# A nanobody against ribonuclease P protein

The target is the protein component of ribonuclease P from Gammaproteobacteria.

Target sequence: MVSFSFPRQRRLLSAGDFRHVFDQACYKAYCPGLLLLAAPSQTEETRLGFVIGKKHVRLAVNRNRIKRVVRDSFRHHQHDLPPLDIIVLAVKGAANIDTQQLHGQLDKAWRQLCRKAQTKSHQDGQAPKTRNRAAKHQA

Starting nanobody (both chains numbered sequentially): EVQLVESGGGLVQAGGSLRLFCAASGFTVGDYSIAWLRQAPGKRREWVALISSEGYLFYADSVKDRFTISRDNAKNTVSLQMNSLKPEDTAIYFCARREPGGYRLWGQGTQVTVSS

Computed backbone of the complex, before any changes:
């Protein structure tokens, strides 16, 4: 049995942590029923927090199930993300989330965050493209 | 054995430039996300830049537009070009490999000192 680890270093813990993301969010990604808000991390780690309220998901068991699926997906993708502070919010449709479909939808959402978080110079900053073209030593 | 080794640090005057190198051995650098982090005296280690395994480039706001991270897969290195250096950039600079468990593989660090 593999123990799921979600250490404190990868969690948004305080009200201040959540407030930072709400105030500074620059990137969004969507799944059916969930909104992922991301801001540059206040640490060197990518961190995750949840806002999944009774308004959108009435039963606590269902809220906890969603959180567990998101945490598992995050564990498998967080090393390819830049250091972001990410809040996962329940929105319209969260009550109807299918856990099996959620894994695939989250995979796409993490990639969407990566694409949005890269700097604008990255299309030009594909490092070897210009150098290969220049063929400086044409020997 | 798996390791990262930084080089290229030194003393430079404000407004100057330095280029840091991170050489990987025991693994292919392009298979991982590689980050630069730094730690100034008395401060927490902070992230500086990251190049993902897919080639996406990310920068901390404090260094955006001044620093450029790049990867040379043929030489198995990652580098950090640092322009318009400020005294606030004075720190030990580390490269580190991102893994599902966090930053698990680190270099020894290279000192960058920016004099005013």
């Amino acid at each position: 049995m593999v123990s799921f680890s979600f250490p404190r270093q990868r969690r948004l813990l305080s009200a201040g942590d959540f407030r930072h993301v709400f105030d500074q969010a620059c990137y969004k990604a969507y799944c059916p029923g969930l909104l992922l808000l991301a801001a540059p991390s206040q640490t060197e780690e990518t961190r995750l927090g949840f806002v999944i309220g009774k308004k959108h998901v009435r039963l606590a068991v269902n809220r906890n199930r969603i959180k567990r699926v998101v945490r598992d997906s995050f564990r498998h993708h967080q090393h390819d993300l830049p250091p972001l502070d990410i809040i996962v919010l329940a929105v319209k449709g969260a009550a109807n989330i299918d856990t099996q479909q959620l894994h695939g939808q989250l995979d796409k959402a993490w990639r969407q965050l990566c694409r949005k978080a890269q700097t604008k110079s990255h299309q030009d900053g594909q490092a070897p493209k210009t150098r290969n073209r220049a063929a400086k030593h044409q020997a | 054995e798996v390791q990262l080794v930084e080089s290229g640090g030194g003393l430079v005057q404000a407004g100057g430039s330095l280029r840091l190198f991170c050489a990987a051995s025991g693994f292919t650098v392009g298979d991982y996300s590689i980050a630069w982090l730094r730690q100034a005296p008395g401060k927490r280690r902070e992230w500086v830049a990251l190049i993902s395994s897919e080639g996406y480039l990310f920068y901390a706001d404090s260094v955006k537009d001044r620093f450029t991270i790049s990867r040379d897969n043929a030489k198995n290195t990652v580098s950090l070009q640092m322009n318009s250096l400020k005294p606030e950039d004075t720190a030990i600079y580390f490269c580190a490999r991102r893994e599902p468990g966090g930053y698990r593989l680190w270099g020894q660090g290279t000192q960058v000192t920016v004099s005013s």

Every structure and outcome here is a computed prediction, unverified by measurement.

## CDR3 and the CDR1–CDR2 surface

Problem: Compare R98Y+G101D with the starting design, our initial reference: which is predicted to bind more tightly?

Solution: The reference, by a wide predicted margin. Binder R98 hydrogen-bonds to target T46 and the backbone of Q78 and L81, while binder G101 makes little contact. The variant has no reliable placement. Tyrosine probably cannot replace arginine's spread of donors, though aspartate may also hurt.

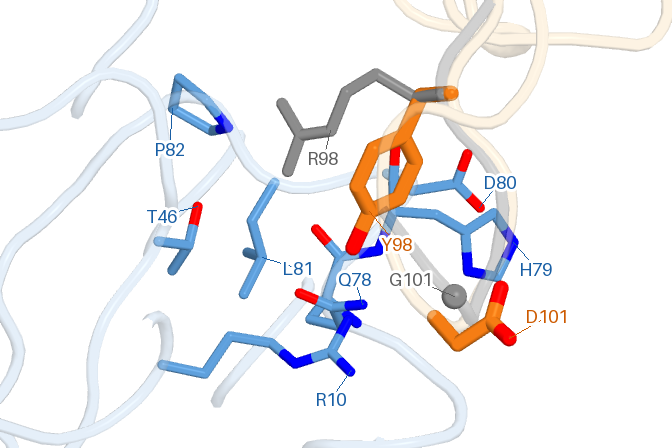
R98Y+G101D overlaid on the earlier pose, with old side chains gray, new ones orange, and target residues including T46, Q78 and L81 blue. These views use one predicted model apiece and draw its polar contacts as dashes; the text counts only contacts that most of the models share.

Problem: Does Y56Q+G101D damage the interface?

Solution: Yes, binding likely suffers. Binder Y56 rests against target R115 and Q118, and glutamine lacks its broad ring. The variant's placement is uncertain, and G101D could share the blame.

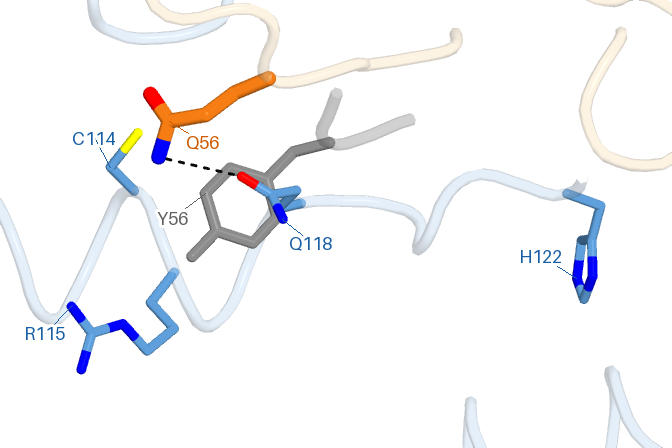
Y56Q beside target R115 and Q118.

Problem: Our budget covers only variants that improve binding. Does S33Y+F58H qualify?

Solution: It doesn't; predicted binding drops sharply. Binder S33 hydrogen-bonds to target H79 and D80, while binder F58 covers target P82, C114, A117 and Q118. No convincing complex emerges. Tyrosine may crowd the first site, and histidine may be too polar for the second.

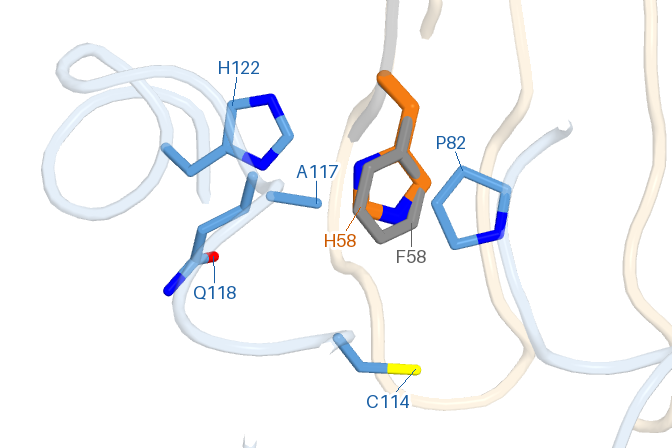
F58H overlaid on the earlier pose, near target P82, C114 and A117.

Problem: How is binding affected by S53T+F58G?

Solution: Very negatively, in the prediction. Binder S53 only grazes target D80, whereas glycine at 58 removes an entire ring from a largely nonpolar patch. That loss is the likelier cause, but this step neither isolates it nor yields a dependable pose.

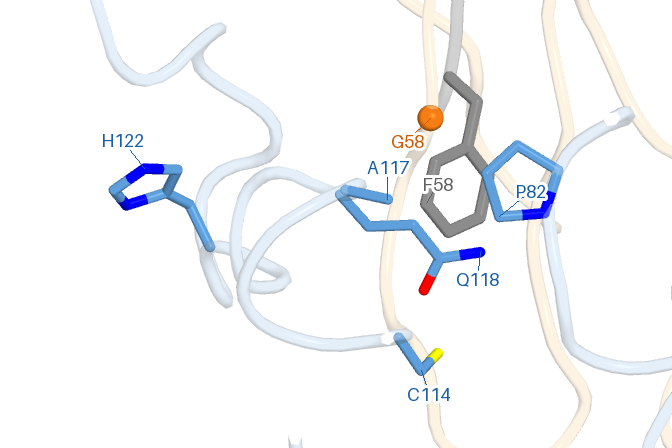
F58G beside target P82, C114 and A117.

## The CDR3 tip and the flanks of CDR2

Problem: Where does P100T+G101Q land relative to the reference?

Solution: Below it in predicted binding. Binder T100 keeps the backbone hydrogen bonds to target R10 and Q78, and binder Q101 adds one to R10, but proline's contact with target H79 disappears. Replacing proline and glycine together may also disturb the turn.

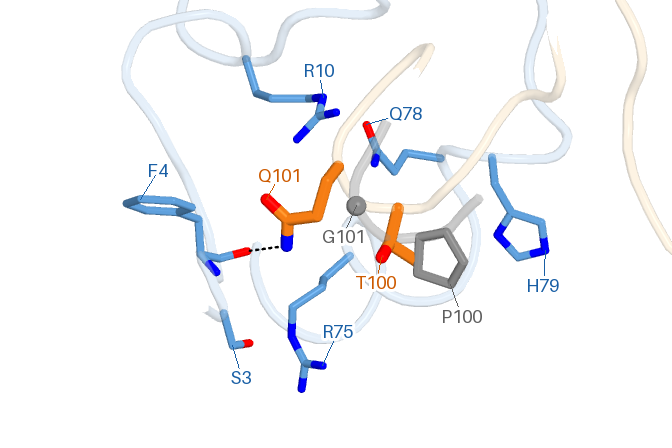
P100T+G101Q near target R10, Q78 and H79.

Problem: Which should bind more tightly, Y59H+P100S or the reference?

Solution: The variant is predicted to, and becomes the reference. Where binder Y59 simply leans on target T119, H59 hydrogen-bonds to it through both backbone and side chain, and touches target K120. Binder S100 trades proline's contacts for a hydrogen bond to the backbone of target R75. The pose shifts, and neither substitution can take sole credit.

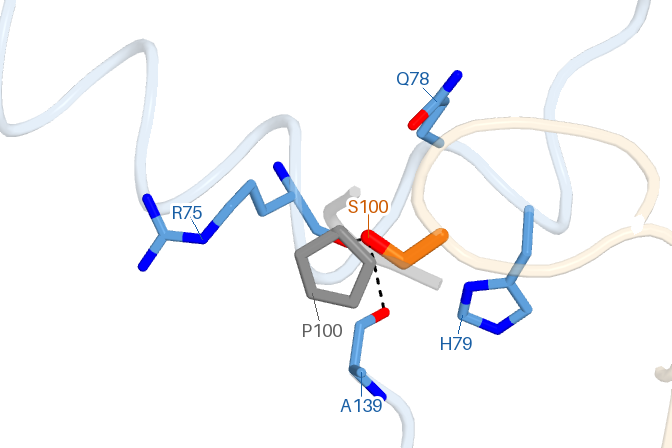
P100S near target R75, Q78 and H79.

Problem: Can you tell whether G102W harms the interface?

Solution: Yes, binding is expected to suffer. Binder G102 hardly reaches target E45, while tryptophan lies against target P7, Q9 and R10. The pose moves, and binder R98 exchanges its hydrogen bond to target T46 for one to Q78. The added packing perhaps fails to repay that rearrangement.

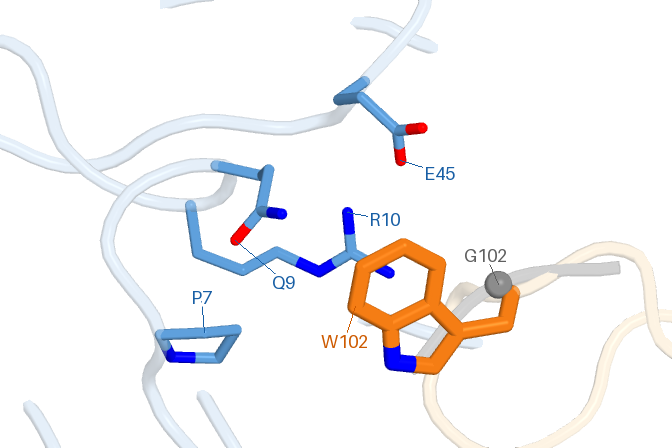
G102W near target P7, Q9 and R10, with the old binder overlaid on the new pose.

Problem: If only tighter binders earn funding, does L50F+Y103V qualify?

Solution: No; computed binding goes down. Binder L50 scarcely touches the target, while F50 meets its D80, L81 and P82 in a shifted pose. However, valine gives up binder Y103's hydrogen bond to target E44 and its packing against E44 and E45, which may outweigh the gain.

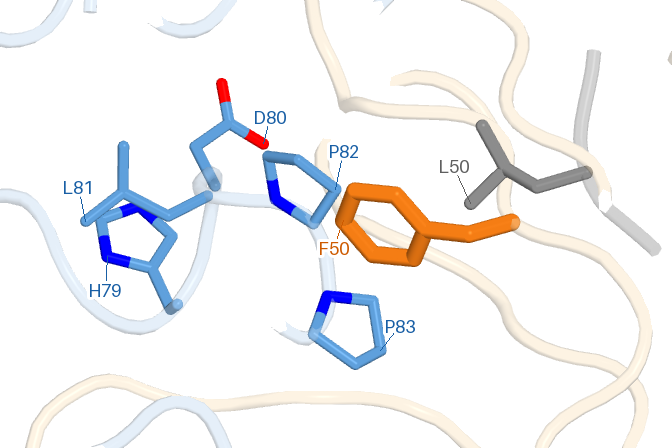
L50F beside target D80, L81 and P82.

Problem: What does S100P+G102W do to binding?

Solution: It improves predicted binding, and both substitutions enter the reference. In a shifted pose, binder W102 nestles among target F6, P7, R10, F74, R75 and Q78. Binder P100 regains target H79, and binder G101 takes over bonding to the backbone of target R75, although binder Y103 loses target E44. Only proline separates this variant from G102W alone, so its rigidity plausibly helps seat the indole.

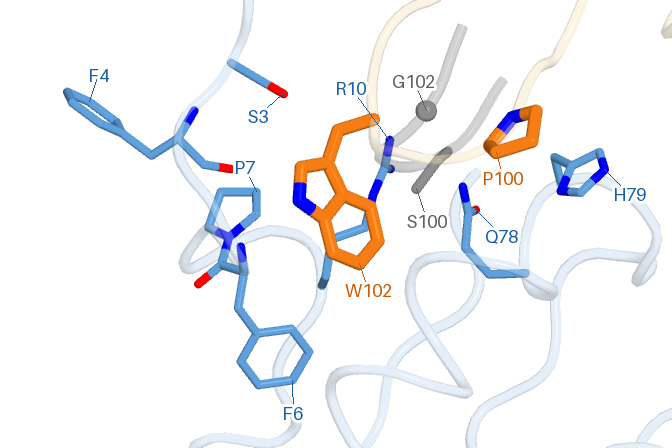
S100P+G102W near target F6, P7, R10 and H79, with the old binder overlaid on the new pose.

Problem: Where does E99Q stand against the reference?

Solution: Above it in predicted binding, so it is carried forward. Either side chain only brushes target Q78 and H79, so direct contacts do not explain the gain. Binder P100 newly touches target H76, suggesting that removing the charge lets the loop settle differently.

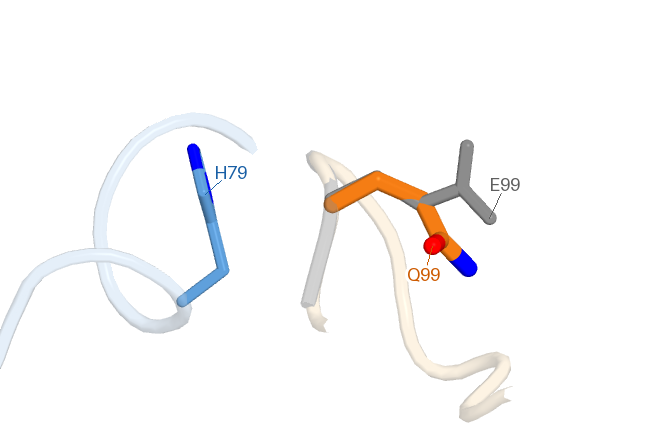
E99Q beside target H79.

## Side chains across CDR2 and CDR3

Problem: Compare S52I+Y56H with the reference: which holds the target more tightly?

Solution: The reference is predicted to, by far. Binder Y56 spans target C114, R115 and Q118, and binder S52 sits at the edge of target D80. The variant cannot be placed with confidence. A smaller ring may cover less surface, and isoleucine may sit poorly beside an acid.

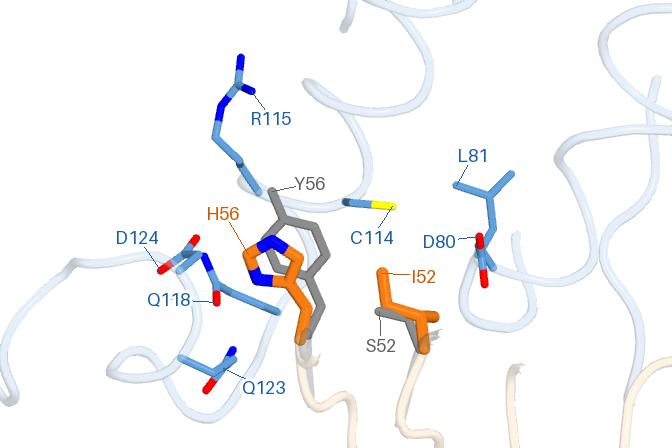
S52I+Y56H overlaid on the earlier pose, near target D80, R115 and Q118.

Problem: Would H59Q+W102T damage the interface?

Solution: Yes, binding likely suffers badly. Binder Q59 keeps the backbone hydrogen bond to target T119 but loses histidine's side-chain bond. Binder T102 makes no lasting contact, presumably being too small to fill tryptophan's site around target F6 and F74. Both losses may contribute.

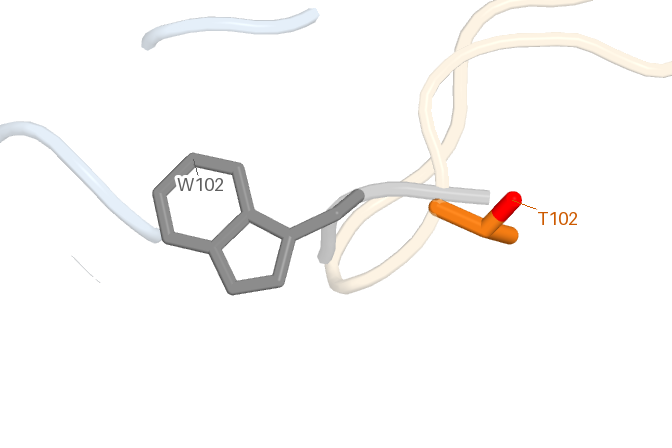
W102T, with the old binder overlaid on the new pose.

Problem: With a budget for improvements only, does P100L make the cut?

Solution: It doesn't; modelled binding falls steeply. Leucine gives up proline's packing on target H76 and H79, instead touching A139 and making a backbone hydrogen bond to Q78. As the pose shifts, binder R98 loses its salt bridge to target E45. Proline's shape seems to matter more than hydrophobicity.

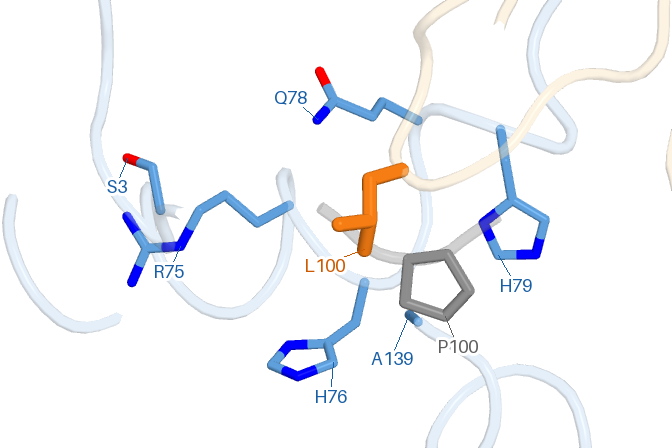
P100L near target H76, H79 and A139.

Problem: How does binding respond to L50Y+S53R?

Solution: The predicted effect is strongly negative. Both original residues touch the target lightly. Binder Y50 now meets target P83, and binder R53 hydrogen-bonds to target H79 and pairs with D80. Yet the pose moves, separating binder W47 from target P82 and binder R98 from target E45. The extra bulk probably displaces better contacts.

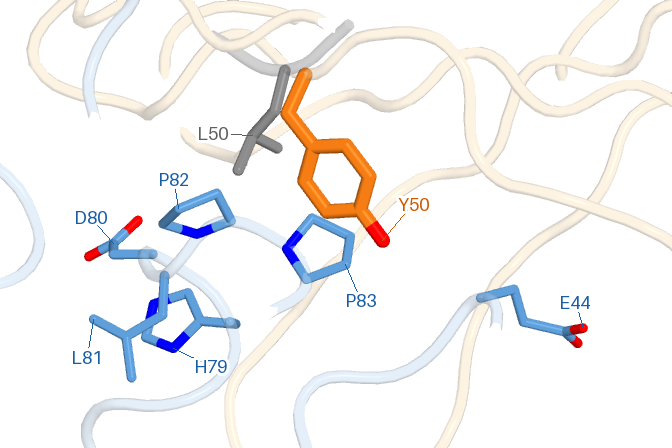
L50Y near target D80, P82 and P83.

Problem: Where does W102G land relative to the reference?

Solution: Below it, with weaker predicted binding. Glycine vacates the site lined by target F6, P7 and F74 and loses the hydrogen bond to the backbone of target S5. Earlier bonds return, including binder Y103 to target E44, without compensating. This step isolates tryptophan's value in the present loop.

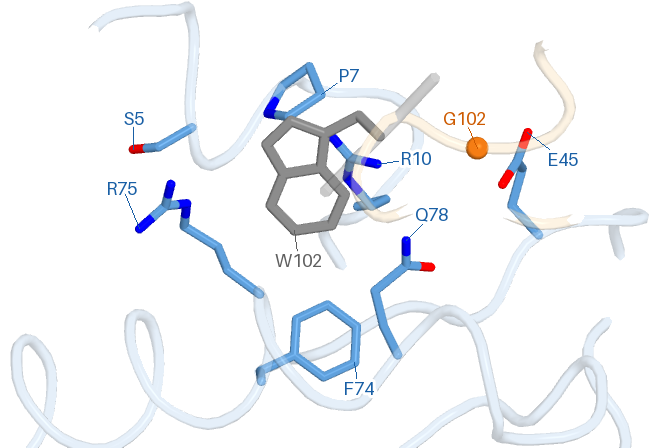
W102G near target S5, P7 and F74.

Problem: Which binds more tightly, R98D+R104K or the reference?

Solution: The reference, by a large computed margin. Both binder arginines form salt bridges with target E45, and R98 also hydrogen-bonds to the target backbone at Q78, H79 and L81. The variant finds no trustworthy pose. Lysine preserves charge while aspartate reverses it, making R98D the stronger suspect, though it is not tested alone.

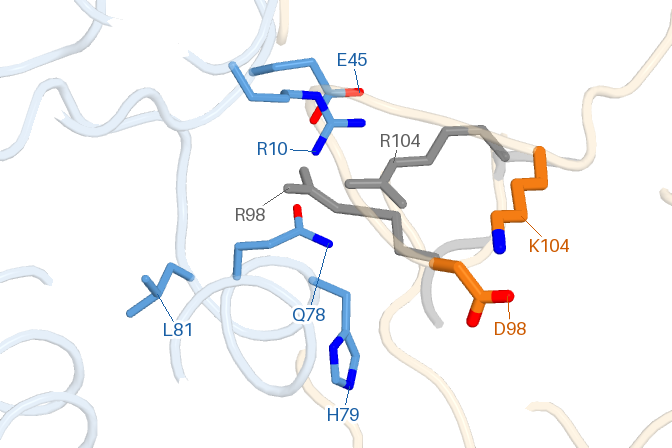
R98D+R104K overlaid on the earlier pose, near target E45, Q78 and L81.

## The whole interface

The best design carries Y59H+E99Q+G102W, with proline restored at 100, and is predicted to bind far better than the start.

Its sequence: EVQLVESGGGLVQAGGSLRLFCAASGFTVGDYSIAWLRQAPGKRREWVALISSEGYLFHADSVKDRFTISRDNAKNTVSLQMNSLKPEDTAIYFCARRQPGWYRLWGQGTQVTVSS

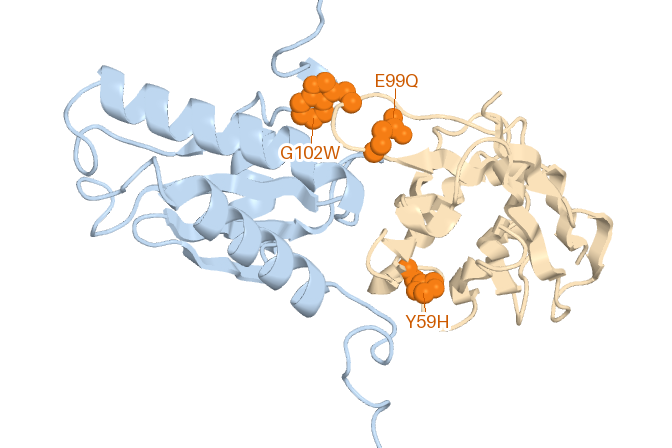
The final complex, with the target pale blue, the binder pale orange and Y59H+E99Q+G102W as orange spheres.

In the binder's CDR2, the predictions favor aromatic Y56 and F58 against the target surface around C114 and Q118, with a hydrogen-bonding histidine at 59 facing target T119. In CDR1, a small, polar S33 appears to suit target H79 and D80.

In CDR3, they favor arginine at 98 for target E45 and nearby backbone carbonyls, and neutral glutamine over glutamate at 99. Tryptophan at 102 fills the site around target F6, P7 and F74, paying off with proline at 100 but not with serine. Glycine is the safest choice at 101, although its replacements come only in pairs.

They disfavor shrinking the interface aromatics, replacing R98, putting leucine at 100, and adding bulk at binder positions 33, 50, 52 or 53, though most of that evidence also comes from paired substitutions. An extra contact appears useful only when the whole interface can accommodate it.